# Substitutions in an antibody Fv against a phage protein

The target is a nucleotide modification associated domain-containing protein from Caudoviricetes, the tailed phages, and the sequence used may be just one domain of it. The binding site is mostly helical, with a few loop residues.

Target sequence: MTKPTTITEFSEASSNYYETLHNILVSKQTDYGPSNIANAPGGPLNGLRVRIYDKISRINNLIESGAQPENESLVDSFLDLANYAVIATMVLDDKWPDPRRWEHE

The binder is an antibody Fv, with residues numbered sequentially along each chain.

Starting design: VH: EVKLQESGPGLVAPSQSLSITCTVSGFSMLGTFINWVRQPPGKGLEWLGMILGEEHKFYNSALKSRLSISKDNSKSQVFLKMNSLQTDDTARYYCARMIITNRGHLMDYWGQGTSVTVSS VL: DIELTQSPASLAVSLGQRATISCRASKSIISFGKDKMFWYQQKPGQPPKLLIYLASNRASGVPDRFWGSGSGTDFTLNIHPVEEEDAATYYCQHDVGFLITFGAGTKLEIK

This is the structural model for those sequences.
Amino acid sequence: MTKPTTITEFSEASSNYYETLHNILVSKQTDYGPSNIANAPGGPLNGLRVRIYDKISRINNLIESGAQPENESLVDSFLDLANYAVIATMVLDDKWPDPRRWEHE
Amino acid sequence: EVKLQESGPGLVAPSQSLSITCTVSGFSMLGTFINWVRQPPGKGLEWLGMILGEEHKFYNSALKSRLSISKDNSKSQVFLKMNSLQTDDTARYYCARMIITNRGHLMDYWGQGTSVTVSS
Amino acid sequence: DIELTQSPASLAVSLGQRATISCRASKSIISFGKDKMFWYQQKPGQPPKLLIYLASNRASGVPDRFWGSGSGTDFTLNIHPVEEEDAATYYCQHDVGFLITFGAGTKLEIK
């Protein structure tokens, strides 16, 4: 049975997608640190809005053209979009790390 | 039928680079991790890294500086490159599919592996 | 990084008896409410085959005589009754944080 048919099955299935998103987010935070979000021109929410728009535009192009890009997929674009939304909620809640206090490595 | 097949050079000189190709069929690589795992003769399994997409890659931290994983969805291929080979890089190199299921992230299908010997 | 220590390195078990293989993690491998422990069987000349996922669940087609147990840091794979076809090397694996690690392996021989 590949598709969930109960709320319990749905909860378990969706949980694995949130785990994937979390692991990607933490890996990228380790690589990039907080500055690219915190110090974005126009503020972190404006920077995130631009990044989200770019992902939507990429998704639209992939769907409309039917072509697969050589080094990016629809799944990659949706995963990035989901994580930008999570980052935005952290920014709105004043929980995004301060670059001046961030401990590298 | 899900199938993964590795192809590589067989023999490589020390200090050179290794390139191995994993060709897949019977499934779409979109939304699937492809892992690289190696096994030296008579020894255990060592995970090297995996790729979901060009912006979503994970590497064994001890080997990260020498490794590069990439893919070409149009050819159904994933590529492993390893630089600065030494004799202890001699191993069988496997690619393996990892899927997201309601039962976790499962490495369910493996290739037969390709043997690489690093020798002067 | 989380290390996995398997024991024993090898064991010989009589046909029909129980084999018990241990895997100990250097820190808890519970993630998202699940024990992220996996067990593989590898026969000579073959790639690994998934036996057990999330500590205690048998993969499709795996007989009932294989079972996993444990939680947190201490895990076991049990085989009972041991059959001729079970001669293989067995590996534990975790994937916490998508940093995948295998144990060193346990070679099972049938005597």

The site takes in the target's helical stretches from E12 to D31 and from E72 to D80. Residues marked heavy or light belong to the antibody, and all others to the target. Each mutant is built on and compared with the working design, the best one so far. Every structure and binding effect here is a computed estimate, and none has been measured.

## Heavy E54F

What happens when heavy E54, in CDR-H2, becomes phenylalanine?

Predicted binding is essentially unchanged. The glutamate only grazes D76, whereas the phenylalanine lies against E72 and hydrogen-bonds to D76 through the backbone. Heavy L30 also gains contact with E70. These additions bring no clear benefit, and the starting design remains the working design.

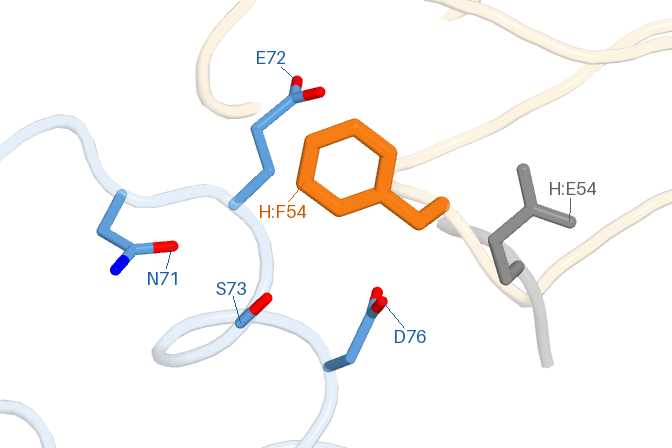
Heavy E54F near target E72 and D76, with the old side chain in gray, the new one in orange and target residues in blue. Dashes in these pictures mark polar contacts in a single prediction; the description keeps to bonds found in a majority of the models.

## Light F32T + K36Y

How does the design respond to light F32T + K36Y in CDR-L1?

Predicted binding is greatly reduced, and the pair is dropped. In the working design, light F32 rests on Y18, E19 and H22, while light K36 forms a salt bridge with E19. Threonine offers much less surface than the ring, and tyrosine has no positive charge. Either loss could matter, but the mutant cannot be placed reliably on the target, so its contacts are unknown.

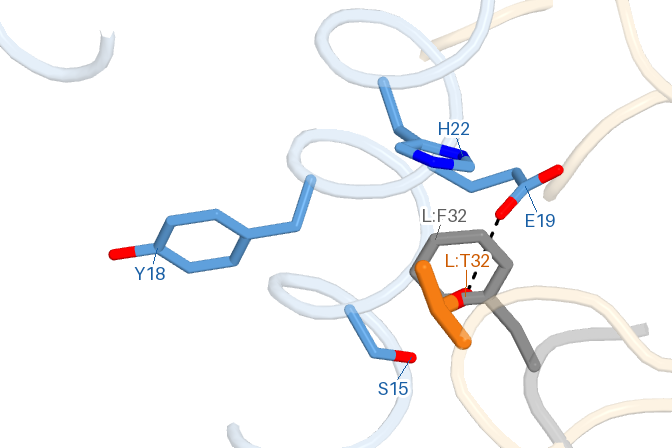
Light F32T with target S15, Y18, E19 and H22.

## Light F32Y + K34P

What about light F32Y + K34P, in the same loop?

This mutant scores far below the working design and is discarded. Tyrosine keeps an aromatic ring at light 32, but proline cannot reproduce the hydrogen bond from light K34 to N16 and may distort the loop. That makes proline a plausible culprit, although the substitutions are not separated and the modelled binding mode is too uncertain to interpret.

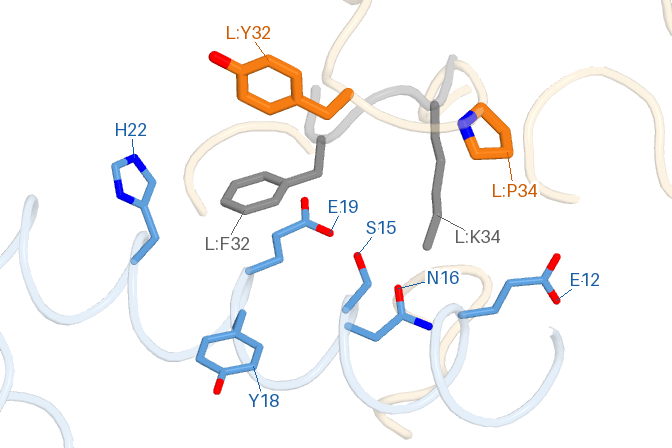
Light F32Y + K34P laid onto the earlier design's pose, near target N16, Y18, E19 and H22.

## Heavy G104F + light K36I

What is the effect of heavy G104F + light K36I?

The pair is predicted to be strongly deleterious and is not kept. Heavy G104, in CDR-H3, sits at the edge of contact with N16, where a large ring might crowd the interface or reshape the loop. Isoleucine at light 36 cannot form the salt bridge with E19. Both mutants lacking this lysine fare badly, which hints at its value, but each carries another substitution and neither gives a dependable structure.

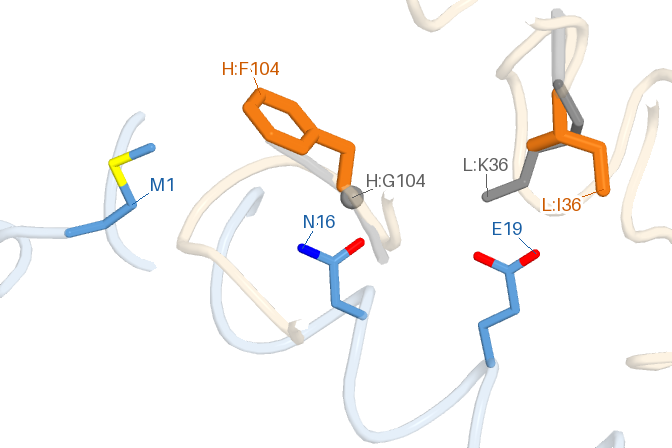
Heavy G104F + light K36I with target M1, N16 and E19.

## Heavy E55L + light F98Y

How does heavy E55L + light F98Y compare?

It is predicted to bind more weakly, so the working design stands. Heavy E55, in CDR-H2, has a salt bridge with K55 and a backbone hydrogen bond to K28, though it lies near the like-charged D80. Leucine makes only marginal contact there. In CDR-L3, tyrosine keeps the packing of light F98 on T20 and N23 and adds a hydrogen bond to T20. Heavy N102 also loses its backbone hydrogen bond to N16. The lost salt bridge may be the cost, but the tyrosine could contribute too.

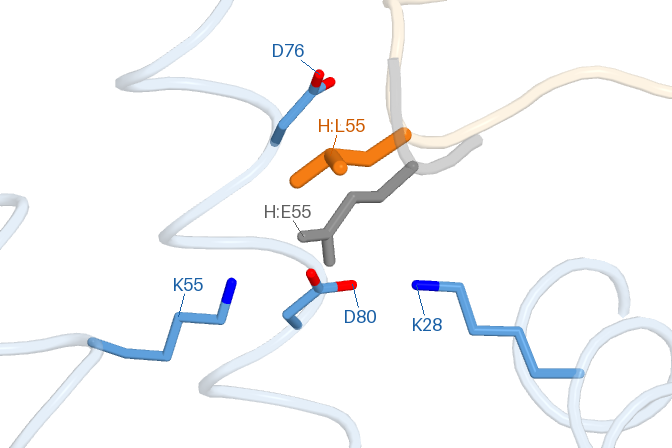
Heavy E55L with target K28, K55, D76 and D80.

## Heavy H56A

What follows from trimming heavy H56, in CDR-H2, to alanine?

The substitution is predicted to be neutral and is not adopted. The histidine packs against I24, D76 and L79 and hydrogen-bonds to D76 and D80, while alanine retains only I24. Heavy L30 picks up E70, and heavy N102 loses its bond to N16. The histidine's polar contacts apparently add little overall, perhaps because hydrogen bonds to acidic groups must compete with water.

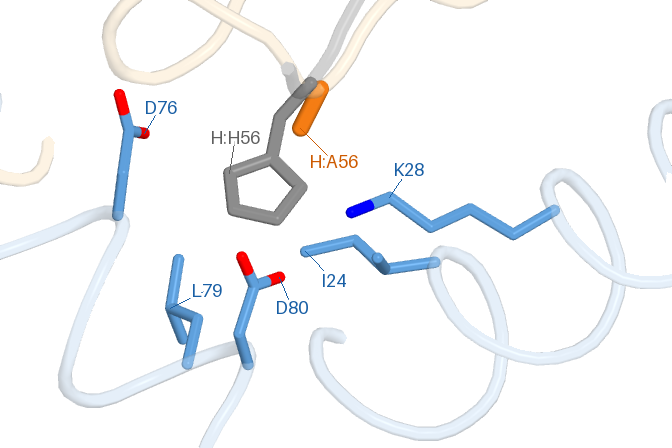
Heavy H56A with target I24, D76, L79 and D80.

## Light S31G

Does light S31G, in CDR-L1, make a difference?

The mutant scores about level with the working design, which stays in place. Serine only brushes E19, and glycine has no consistent contact with the target. The position seems peripheral.

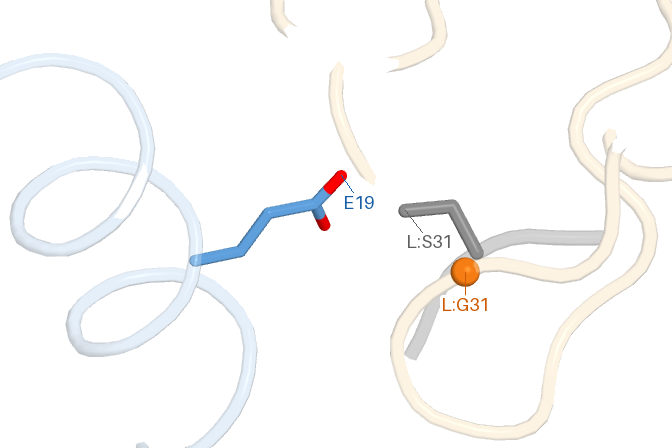
Light S31G with target E19.

## Heavy R103K

What does exchanging arginine for lysine at heavy 103, in CDR-H3, do?

Predicted binding is improved, and heavy R103K enters the working design. Both side chains are positive, and both hardly reach N16. The only other change is the loss of the backbone hydrogen bond from heavy N102 to N16, so the contacts do not explain the gain.

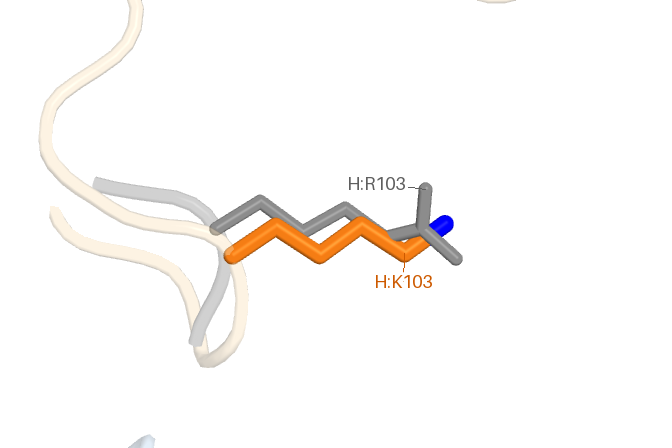
Heavy R103K, with no target residue close enough to be drawn.

## Heavy G31L + H105F

How does heavy G31L + H105F fare?

The mutant is predicted to bind more tightly, and both substitutions are carried forward. In CDR-H1, glycine has no lasting target contact, whereas leucine packs against the hydrophobic V75. In CDR-H3, phenylalanine keeps the histidine's packing on N16 and E19 but gives up its hydrogen bonds to T20 and the backbone of N16. Contacts of heavy L30 with E72 and heavy I100 with N16 also disappear. Added nonpolar burial may outweigh these losses, though the gain cannot be assigned to either substitution alone.

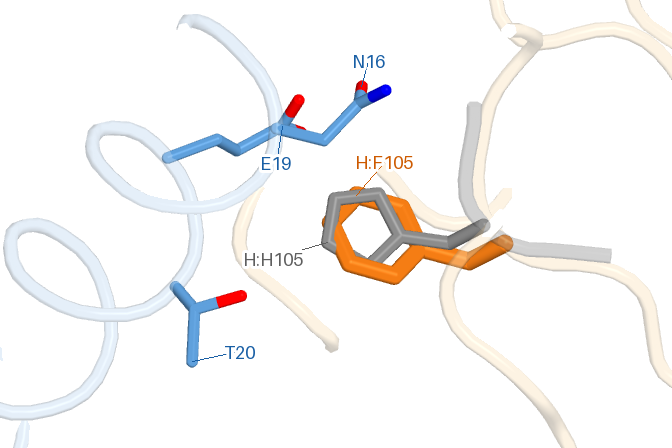
Heavy H105F with target N16, E19 and T20.

## Light G97T + F98H

What comes of light G97T + F98H in CDR-L3?

The pair is expected to hurt binding and is set aside. Light 97 stays on the fringe of N23 as either residue. Histidine at light 98 packs against N23 and hydrogen-bonds to it, but loses the phenylalanine's contact with T20. Relief of the like-charge contact between light D95 and E19 does not rescue the mutant. A smaller, more polar ring may cover this patch less well, although threonine could also strain the loop.

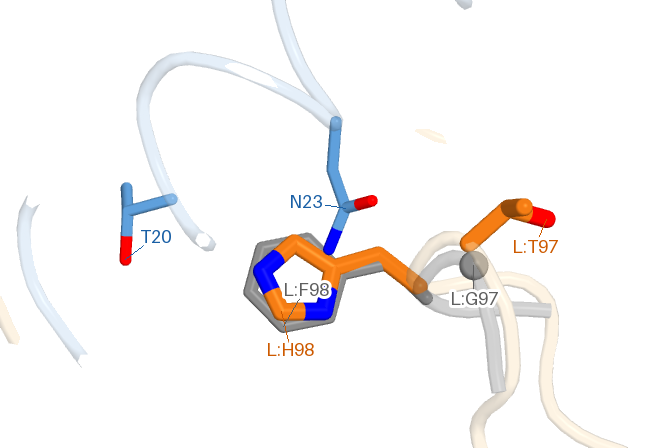
Light G97T + F98H with target T20 and N23.

## Heavy G53E

What if heavy G53, in CDR-H2, becomes glutamate?

Predicted binding is reduced, so glycine stays. The glycine is barely in contact with E72 and D76. Glutamate packs against V75 and D76, but brings a negative charge close to both E72 and D76. Its neighbour, heavy E54, loses a backbone hydrogen bond to D76 along with its own like-charge contact there, while heavy H56 gains L79. Repulsion from this acidic patch is a likely cause, possibly with some displacement of the loop.

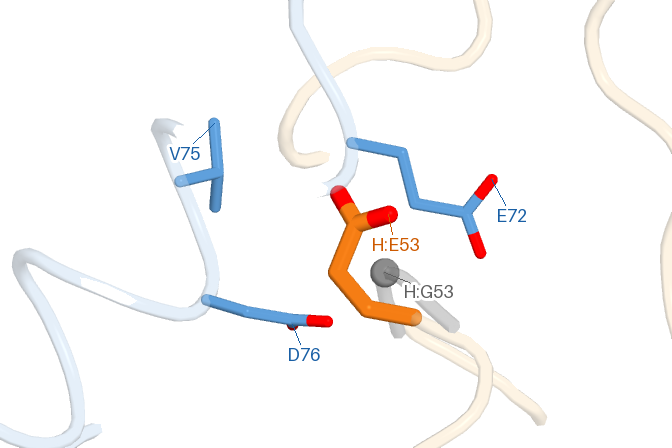
Heavy G53E with target E72, V75 and D76.

## Light F98L

How does leucine compare with phenylalanine at light 98?

Light F98L scores below the working design and is not retained. Leucine still touches N23 but no longer T20, and heavy F58 loses contact with S27. As a single substitution, it shows that hydrophobicity alone is not enough in the model. Phenylalanine's particular size and shape probably suit the spot, since the tyrosine and histidine mutants also fall short, albeit with other substitutions present.

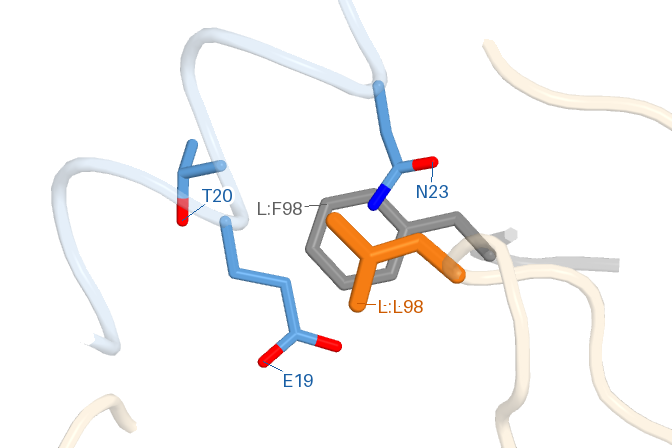
Light F98L with target E19, T20 and N23.

## Heavy T101V

What does heavy T101V do in CDR-H3?

It leaves predicted binding about the same and is not taken up. Valine resembles threonine in shape and keeps the backbone hydrogen bond to N16, so the hydroxyl appears dispensable. Heavy I100 regains N16, heavy K103 reaches E12, and light D95 is no longer close to E19, all without clear net effect.

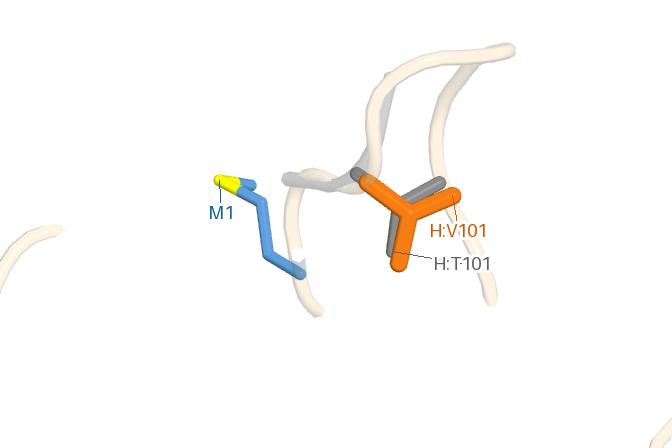
Heavy T101V with target M1.

## Heavy F58I + light F32Q

What is the result of heavy F58I + light F32Q?

Weaker binding is predicted, and both phenylalanines stay. Heavy F58, in CDR-H2, spans N23, I24 and S27, while isoleucine reaches only S27. Light F32 covers Y18, E19 and H22, while glutamine keeps only E19. Broad rings seem better able to bridge neighbouring turns of this helix, though each substitution's share of the loss is unknown.

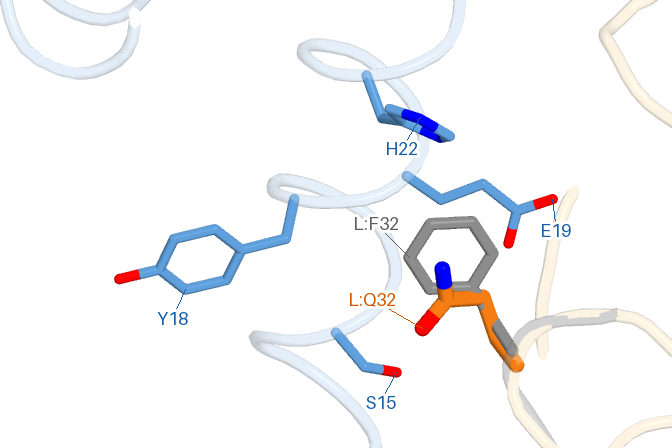
Light F32Q with target S15, Y18, E19 and H22.

## Heavy F105L

How does the design respond to heavy F105L?

The substitution is predicted to be deleterious, so phenylalanine is kept. Leucine holds on to N16 but loses E19. Both histidine and phenylalanine pack against N16 and E19 together, which suggests that a flat ring is what spans them.

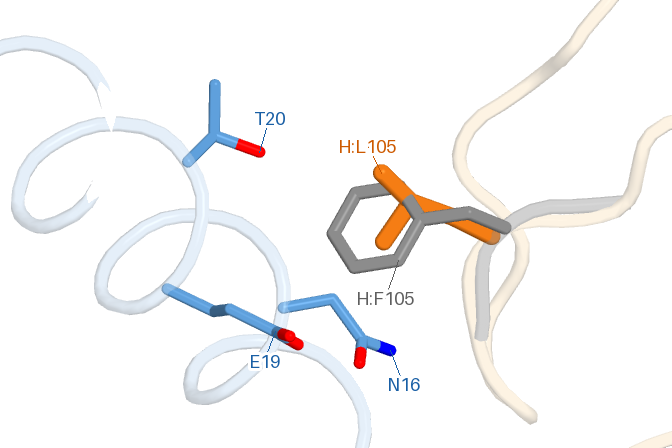
Heavy F105L with target N16, E19 and T20.

## Heavy L30H + L52I

What effect does heavy L30H + L52I have?

The pair is predicted to be neutral, and the working design is unchanged. In CDR-H1, histidine keeps the leucine's contact with E70 but loses V75. In CDR-H2, heavy L52 only skims T20, I24, D76 and L79, and isoleucine skims D76 alone. Both positions appear tolerant, unless opposite effects cancel.

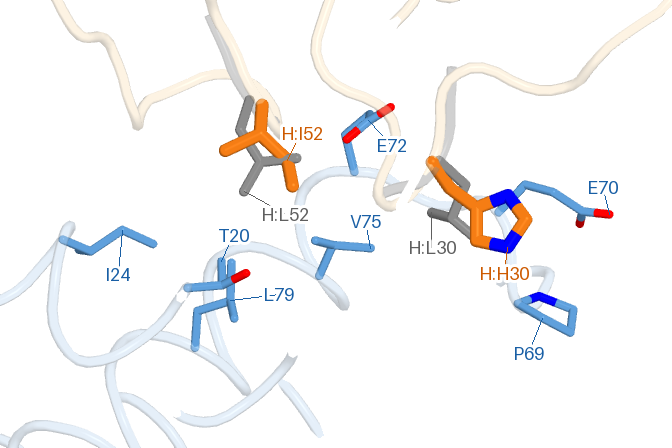
Heavy L30H + L52I with target T20, I24, E70, V75 and L79.

## The resulting design

The best design carries heavy G31L + R103K + H105F. It is predicted to bind much more tightly than the starting design, with moderate confidence in the modelled interface.

Final design: VH: EVKLQESGPGLVAPSQSLSITCTVSGFSMLLTFINWVRQPPGKGLEWLGMILGEEHKFYNSALKSRLSISKDNSKSQVFLKMNSLQTDDTARYYCARMIITNKGFLMDYWGQGTSVTVSS VL: DIELTQSPASLAVSLGQRATISCRASKSIISFGKDKMFWYQQKPGQPPKLLIYLASNRASGVPDRFWGSGSGTDFTLNIHPVEEEDAATYYCQHDVGFLITFGAGTKLEIK

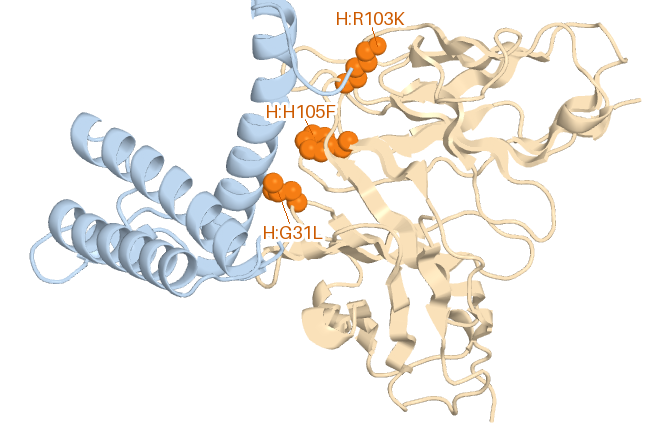
The whole final complex, with the target in pale blue, the binder in pale orange and side chains that differ from the start as orange spheres.

## What does this target want from a binder?

The predictions favor aromatic rings along the target helix from N16 to S27. The clearest cases are phenylalanine at heavy 105, over N16 and E19, and at light 98, over T20 and N23, where leucine falls short in each. Heavy F58 and light F32 extend this coverage, with evidence only from paired substitutions. Leucine at heavy 31, against V75, is favored together with heavy F105, and lysine is preferred to arginine at heavy 103 for no evident reason.

Polar partners complete the modelled interface. Light K36 pairs with E19, while light K34 and the backbone of heavy T101 hydrogen-bond to N16. The untested framework lysines, heavy K64 and K71, pair with D31 and E72. Heavy 30, 52, 54, 56 and 101 and light 31 tolerate the substitutions tried.

The predictions argue against adding an acidic side chain at heavy 53, beside E72 and D76, and against shrinking the aromatic rings. More tentatively, they disfavor removing the CDR-L1 lysines or placing a bulky residue at heavy 104.